The target is a UbiC transcription regulator-associated domain-containing protein from Brucella intermedia.

Target sequence: MRRRLGLPEGEILVHMRAVHYGNGQPFQLEDRWVNLRASPELEKADFWQLNANEWLVRNAPYLRADLTFSAENANRRDARLLQTEPGQALLIMHRTTWNALGPITTARVAFQPGHLVSTEKAANRG

Starting nanobody, numbered sequentially along the chain: QVQLQESGGGLVQPGGSLRLSCAASGTISSSAILGWYRQAPGKERELVASIKNANMEMYAESVEGRFTISRDNVKNTLYLQMNSLKPEDTAMYYCRDITRDSWGQGTQVTVSS

Here is the predicted structure of the unmutated complex.
Amino acid sequence: MRRRLGLPEGEILVHMRAVHYGNGQPFQLEDRWVNLRASPELEKADFWQLNANEWLVRNAPYLRADLTFSAENANRRDARLLQTEPGQALLIMHRTTWNALGPITTARVAFQPGHLVSTEKAANRG
Amino acid sequence: QVQLQESGGGLVQPGGSLRLSCAASGTISSSAILGWYRQAPGKERELVASIKNANMEMYAESVEGRFTISRDNVKNTLYLQMNSLKPEDTAMYYCRDITRDSWGQGTQVTVSS
């Protein structure tokens, strides 16, 4: 993960794991890597109750964010935490956020099988 | 007002295990973010792990896979299970209520052959 972020070897990287529940079922597994040296305020961030994007907009200005969707087969860890079977097709979202000093966080979000992401407000998609 | 007291530190050989405990003198909110930090001589204090609940944990890259944080809300106690210990894990370990920004006094962990 350090190399994907392009971080110097001396940067302190922490891994947050959150499992989000809806209707008593896990629907979202979030793995987030945070550079606490670059953004110390993230130590106290309550990402666990709020959408991380909302928190970042409110509390930590950023210059760039990339968003990628892909498909992956659930590994044993994903399956255990999402209460599904290994090999199930999962929608995966990756998001990386930068500020002026460099990358501050990157996340992998694995959604429960059958989860849909839709956009209904985009008038002109390029 | 709520005081935090660490215990369970000591001297251990590389590859060994220790379990740190942090007892609170009173009730800690179940929504509080609790954490373990460490400071080696000549270095800055660094986050080792933090927890809000069993579904929301954070680990420093250097300890992930080896250390496990947990909390017992009935006993108002925070734990750190440390496995596969290495000499570079040698440090003073501190318990912290991150939400309130309150600290324990620390417990020494020394990993030496």
């Amino acid at each position: 993960m350090r190399r994907r972020l392009g971080l110097p070897e001396g940067e302190i990287l922490v891994h947050m794991r959150a499992v989000h529940y809806g209707n008593g079922q896990p629907f979202q597994l979030e793995d987030r890597w945070v550079n606490l040296r670059a953004s110390p305020e993230l130590e106290k961030a309550d990402f666990w109750q709020l959408n991380a994007n909302e928190w970042l907009v409110r509390n930590a200005p950023y210059l760039r964010a990339d968003l990628t969707f892909s498909a992956e087969n659930a590994n044993r860890r994903d399956a255990r935490l999402l209460q599904t079977e290994p090999g199930q097709a999962l929608l995966i979202m990756h998001r990386t956020t930068w500020n002026a000093l460099g990358p501050i966080t990157t996340a992998r979000v694995a959604f429960q099988p059958g989860h849909l992401v839709s956009t209904e407000k985009a008038a002109n998609r390029g | 007002q709520v005081q935090l007291q660490e215990s369970g530190g000591g001297l251990v050989q590389p590859g060994g295990s220790l379990r740190l405990s942090c007892a609170a003198s009173g009730t800690i909110s179940s929504s509080a973010i609790l954490g373990w930090y460490r400071q080696a001589p000549g270095k800055e204090r660094e986050l080792v792990a933090s927890i809000k609940n069993a579904n929301m944990e954070m680990y420093a890259e250097s300890v992930e896979g080896r250390f496990t944080i947990s909390r017992d809300n009935v006993k108002n106690t925070l734990y750190l299970q440390m496995n596969s210990l290495k000499p570079e894990d040698t440090a003073m370990y501190y318990c912290r209520d991150i939400t309130r920004d309150s600290w324990g006094q620390g417990t020494q962990v020394t990993v030496s052959s």

All structures and binding changes described here are computational predictions, not experimental observations.

## Variant 1

What does p.Ser31Arg do in the binder's CDR1?

Prediction: Affinity is about unchanged in silico, so the starting design remains the incumbent. Ser31 has no stable contact, whereas arginine forms a salt bridge with target Asp46 and lies against Trp48. The pose shifts, however, and binder Ile33 leaves Trp48, so gains and losses may cancel.

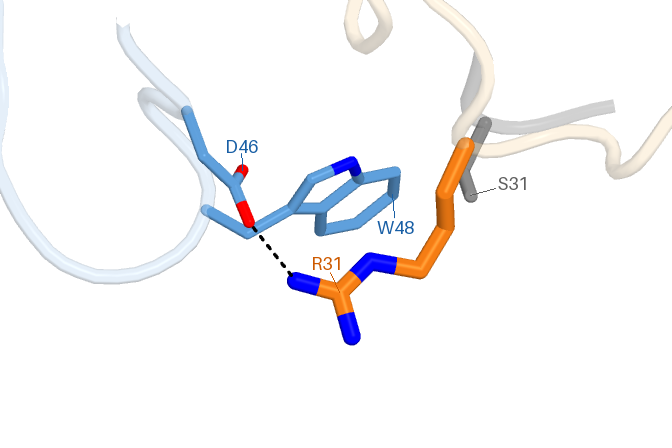
The p.Ser31Arg replacement, old side chain gray and new orange, with target Asp46 and Trp48 in blue. These views use one predicted model apiece and draw its polar contacts as dashes; only those that persist from model to model count as bonds in the text.

## Variant 2

How does p.Asn55Gly fare in CDR2?

Prediction: It underperforms in silico. Asn55 rests against target strand residue Val19, and their backbones share a hydrogen bond. Glycine only grazes this strand, perhaps because its flexibility loosens the pairing.

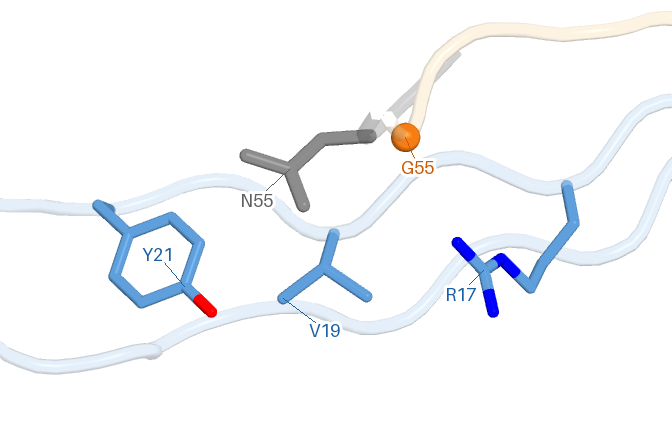
The p.Asn55Gly replacement beside target Arg17, Val19 and Tyr21.

## Variant 3

What follows from p.Ser50Ile in CDR2?

Prediction: Modelled affinity hardly moves, and the incumbent stays. Isoleucine meets target Trp48, which serine scarcely reaches, and binder Met58 gains contact with target Leu42. The extra nonpolar packing brings no evident benefit.

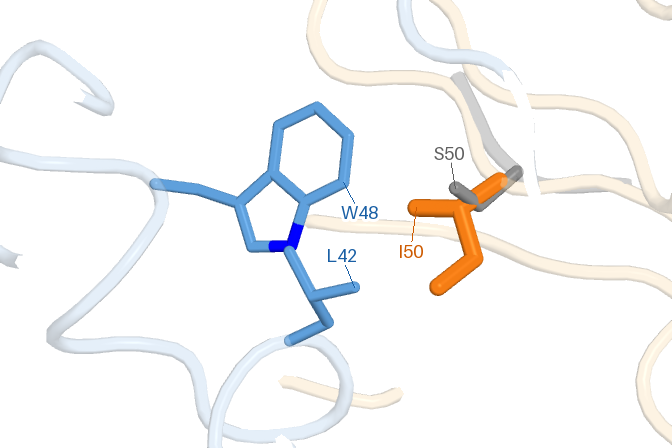
The p.Ser50Ile replacement with target Leu42 and Trp48.

## Variant 4

What happens with p.Ile33Gln in CDR1?

Prediction: The variant outperforms in silico and becomes the incumbent. Isoleucine leans on target Trp48; glutamine instead hydrogen-bonds to the target backbone at Glu43 and Ala45 and nestles against Lys44 and Ala45. Its amide probably suits the backbone groups exposed where a helix gives way to a loop.

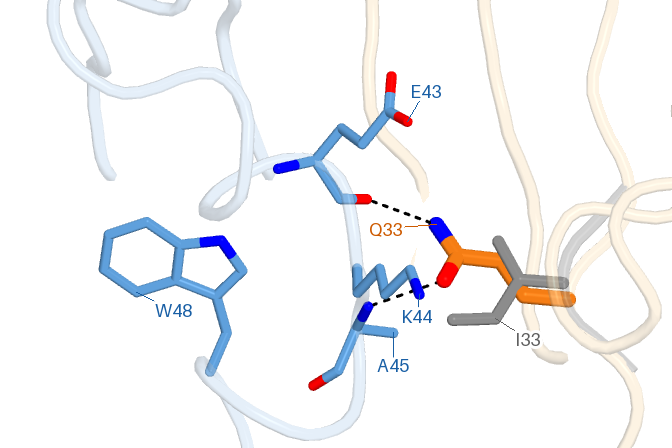
The p.Ile33Gln replacement with target Glu43, Lys44, Ala45 and Trp48.

## Variant 5

With Gln33 in place, what does p.Ser31Arg do?

Prediction: Computed affinity is higher, and Arg31 is carried forward. Unlike serine, it reaches target Trp48, plausibly through a cation–π interaction. Binder Gln33 moves a hydrogen bond from the backbone of target Glu43 to that of Lys44, while binder Lys52 takes over at Glu43. A previously neutral replacement thus behaves differently beside a new neighbor.

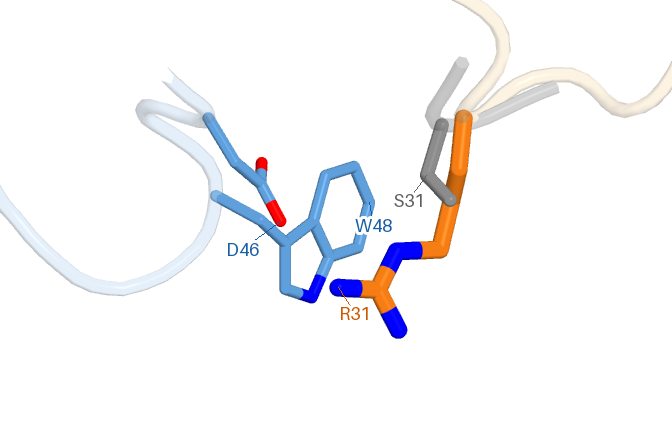
The p.Ser31Arg replacement near target Asp46 and Trp48.

## Variant 6

How does the binder respond to p.Lys52Ala in CDR2?

Prediction: It underperforms the incumbent in silico. Alanine still touches target Phe47 and gains a backbone hydrogen bond to Trp48, but lysine's bond to the target Glu43 backbone disappears. A long hydrogen-bond donor seems useful here.

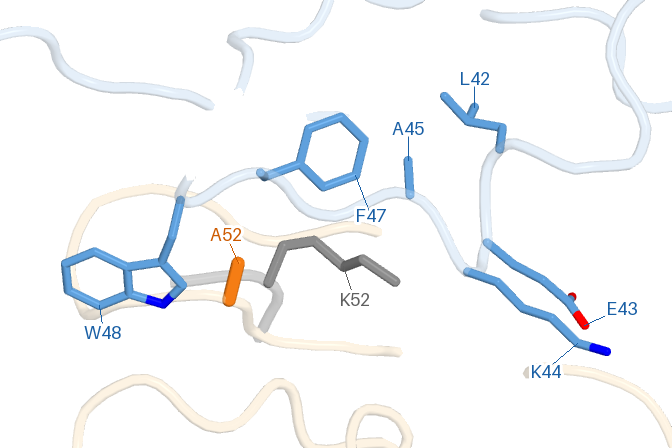
The p.Lys52Ala replacement with target residues including Glu43, Phe47 and Trp48.

## Variant 7

What is the effect of p.Arg31Gln in CDR1?

Prediction: Modelled affinity is lower. Glutamine loses arginine's contact with target Trp48, and binder Lys52 releases the target Glu43 backbone. A shorter, neutral side chain apparently cannot stand in for arginine.

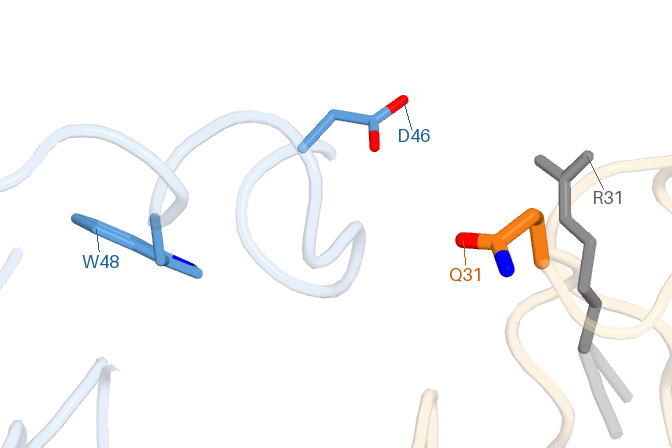
The p.Arg31Gln replacement near target Asp46 and Trp48.

## Variant 8

How does p.Arg96His + p.Ile98Asn fare in CDR3?

Prediction: The pair underperforms by a wide margin in silico. His96 removes a positive charge near target Lys44, and Asn98 keeps isoleucine's contact with that lysine while bonding to its backbone. Both changes look favorable and do not explain the result. The cost may lie elsewhere, as binder Gln33, Lys52 and Asn53 lose hydrogen bonds to the target backbone.

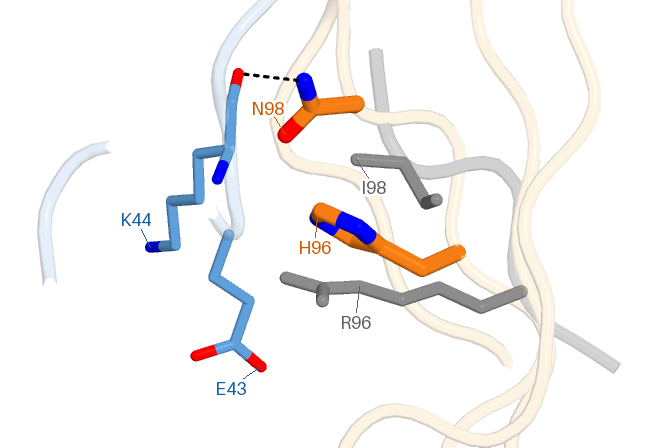
The p.Arg96His + p.Ile98Asn pair with target Glu43 and Lys44.

## Variant 9

What does p.Arg31Lys + p.Gln33Gly do in CDR1?

Prediction: Computed affinity is lower. Lysine preserves the contact with target Trp48, but glycine cannot supply glutamine's bonds to the Lys44 and Ala45 backbone. That suggests binder position 33 is responsible, although neither replacement is tested alone.

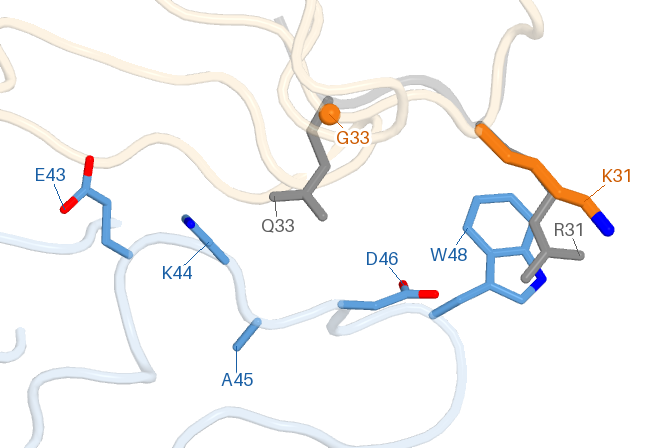
The p.Arg31Lys + p.Gln33Gly pair with target residues including Lys44, Ala45 and Trp48.

## Variant 10

What comes of p.Glu57Pro + p.Arg96Gln, in CDR2 and CDR3?

Prediction: This variant underperforms in silico, in a different pose. Glu57 holds target Arg17 through both backbone pairing and a salt bridge; Pro57 sits at target Tyr21 instead. Gln96 brushes target Trp48, where arginine lay near Lys44. Proline lacks both the charge and a backbone NH, which may upset the strand pairing.

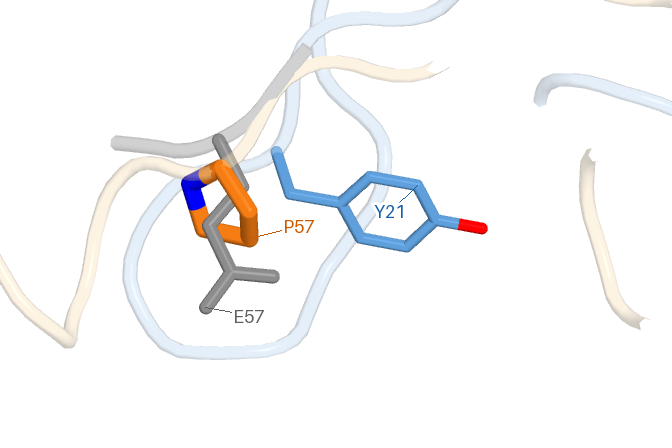
The p.Glu57Pro replacement by target Tyr21, with the old binder overlaid on the new pose.

## Variant 11

How does p.Asn55Gly behave alongside Arg31 and Gln33?

Prediction: Expected affinity is much lower. The backbone bond to target Val19 goes again, along with packing against Tyr21. A new salt bridge from binder Arg96 to target Glu43 evidently does not compensate for what may be a looser CDR2.

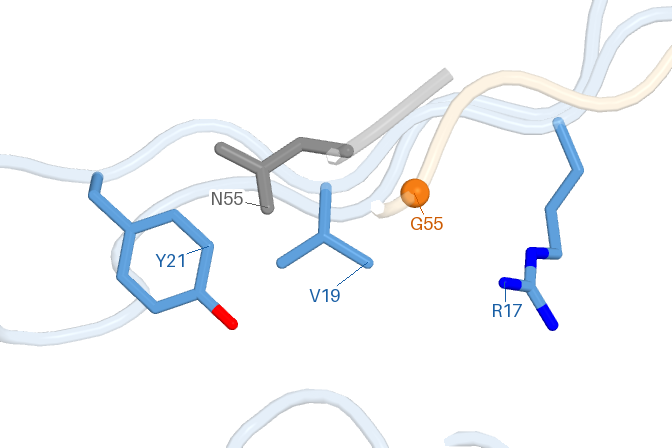
The p.Asn55Gly replacement with target Arg17, Val19 and Tyr21.

## Variant 12

What about p.Arg31Val + p.Met56Val, in CDR1 and CDR2?

Prediction: In silico, it underperforms. Val31 loses target Trp48. Met56 spans target Met16, Ala18 and Phe47, whereas Val56 reaches only Ala18. Valine is probably too short at both sites, though their contributions cannot be separated.

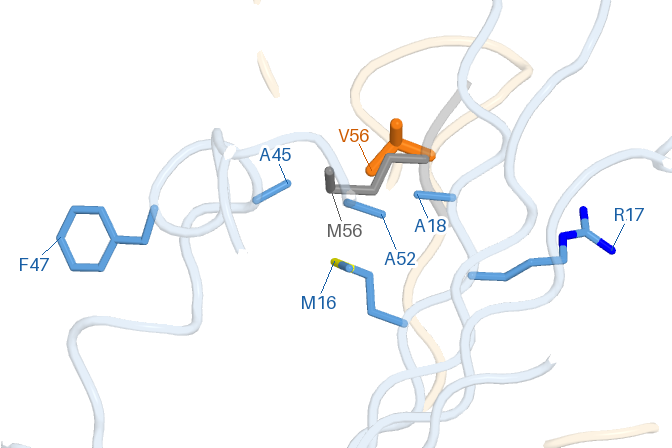
The p.Met56Val replacement among target residues including Met16, Ala18 and Phe47.

## Variant 13

How does p.Asn55Val + p.Tyr59Trp fare in CDR2?

Prediction: Modelled affinity is far lower. Both positions keep their backbone bonds, to target Val19 and His15 respectively. Val55 gives up target Tyr21, while Trp59 adds packing against His15 and Arg17. The damage may be indirect, since binder Arg31 and Gln33 lose their hold on the target.

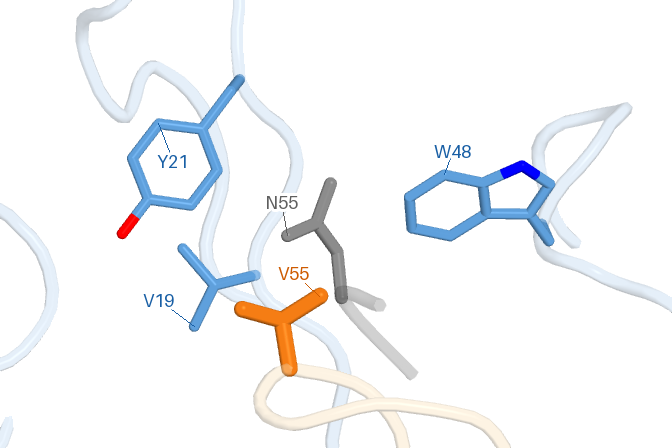
The p.Asn55Val replacement with target Val19, Tyr21 and Trp48.

## Variant 14

What results from p.Tyr59Arg + p.Ile98Tyr, in CDR2 and CDR3?

Prediction: The combination underperforms in silico. Arg59 retains backbone pairing with target His15, and Tyr98 still lies against target Lys44, so local contacts offer little explanation. Lost hydrogen bonds from binder Gln33, Lys52 and Asn53 may matter more.

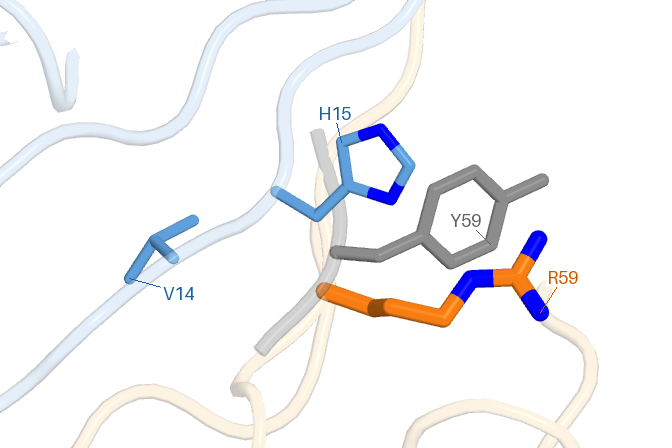
The p.Tyr59Arg replacement beside target Val14 and His15.

## Variant 15

What happens with p.Arg31Met + p.Lys52Asn, in CDR1 and CDR2?

Prediction: Computed affinity is much lower. The pair removes the positive side chains that engage target Trp48, Phe47 and the Glu43 backbone. The binder cannot be placed reliably, so its new contacts are unknown.

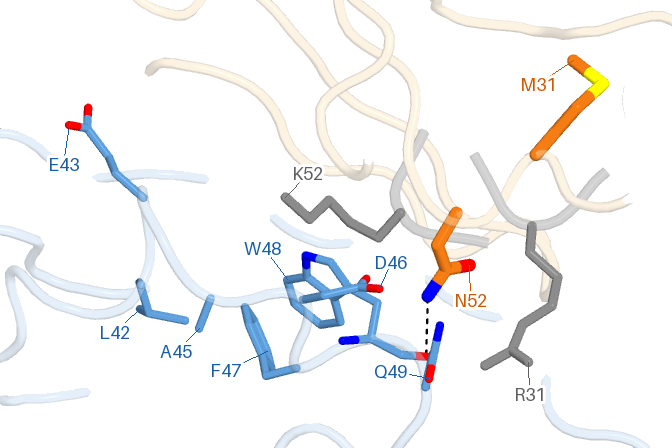
The p.Arg31Met + p.Lys52Asn pair with target residues including Glu43, Phe47 and Trp48.

## Variant 16

What does p.Arg31Ile do in CDR1?

Prediction: It underperforms heavily in silico. Isoleucine makes no lasting contact with target Trp48, and binder Gln33 loses its bonds to the target Lys44 and Ala45 backbone. Hydrophobicity alone seems insufficient at this position.

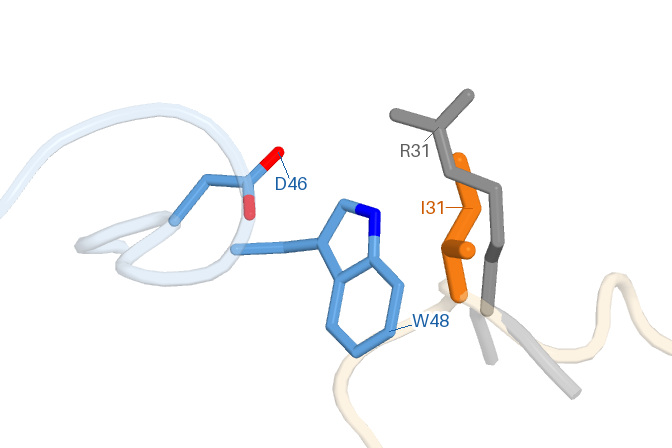
The p.Arg31Ile replacement near target Asp46 and Trp48.

## Variant 17

How does p.Arg31Tyr compare with the incumbent?

Prediction: Its expected affinity is far lower. The ring does not take arginine's place on target Trp48, and binder Gln33 again loses its bonds. Arg31 may therefore help position its CDR1 neighbor as well as making its own contact.

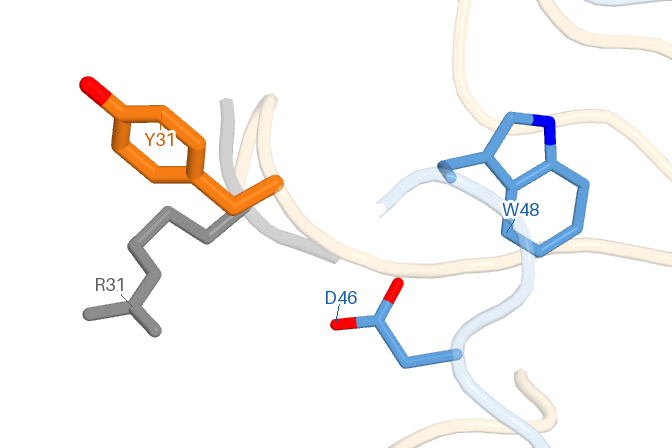
The p.Arg31Tyr replacement near target Asp46 and Trp48.

## Variant 18

What follows from p.Ala54Gly + p.Met56Tyr in CDR2?

Prediction: The pair outperforms in silico and becomes the incumbent. Tyr56 keeps methionine's contacts with target Met16, Ala18 and Phe47 and extends to His20, Glu30 and Ala52, hydrogen-bonding to Glu30 and the Ala52 backbone. Gly54 only skims the target, where alanine had no stable contact, and binder Asn55 loses its bond to target Val19. A hydroxyl-tipped ring plausibly suits this partly polar pocket, but the credit cannot be assigned to either replacement alone.

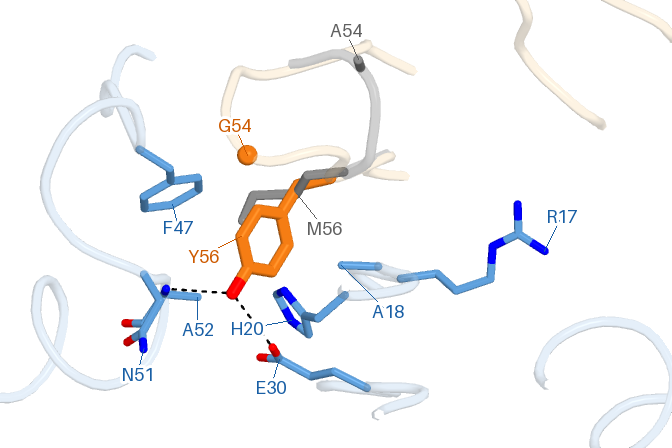
The p.Ala54Gly + p.Met56Tyr pair with target residues including Ala18, His20, Glu30, Phe47 and Ala52.

## The resulting design

The best design overall is p.Ser31Arg + p.Ile33Gln + p.Ala54Gly + p.Met56Tyr. Its predicted affinity is far higher than that of the starting nanobody, and its interface is modelled with confidence.

Final sequence: QVQLQESGGGLVQPGGSLRLSCAASGTISSRAQLGWYRQAPGKERELVASIKNGNYEMYAESVEGRFTISRDNVKNTLYLQMNSLKPEDTAMYYCRDITRDSWGQGTQVTVSS

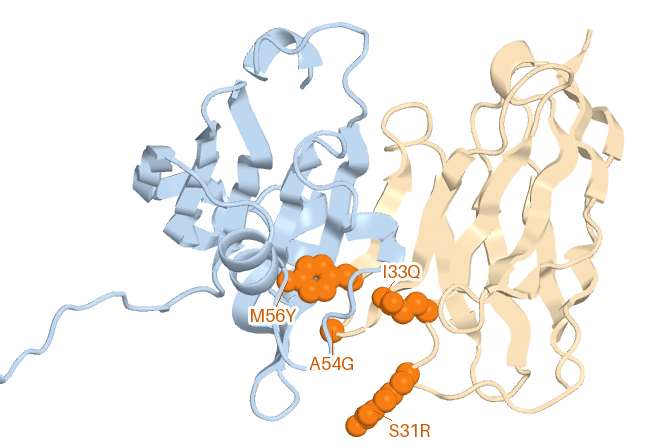
The whole complex, target pale blue and binder pale orange, with side chains that differ from the start as orange spheres.

## What this target wants

The predictions favor a binder that engages two neighboring surfaces. Along target Glu43 to Trp48, they favor a long, positive side chain at binder position 31 against the tryptophan, with Gln33 and Lys52 hydrogen-bonding to the target backbone.

Along the target strand, they favor backbone pairing through binder Glu57, Tyr59 and Glu61, with the glutamates forming salt bridges to target Arg17 and Arg2 respectively. Binder Met58 supplies nonpolar packing, and Tyr56, accompanied by Gly54, reaches toward target Glu30.

They disfavor neutral substitutes for Arg31, shortening Lys52, and glycine at position 55. Pairs that include Gly33, Val56, Pro57 or replacements at positions 59, 96 or 98 also underperform in silico, though individual blame is uncertain. Judge each new contact alongside what the rest of the modelled interface loses.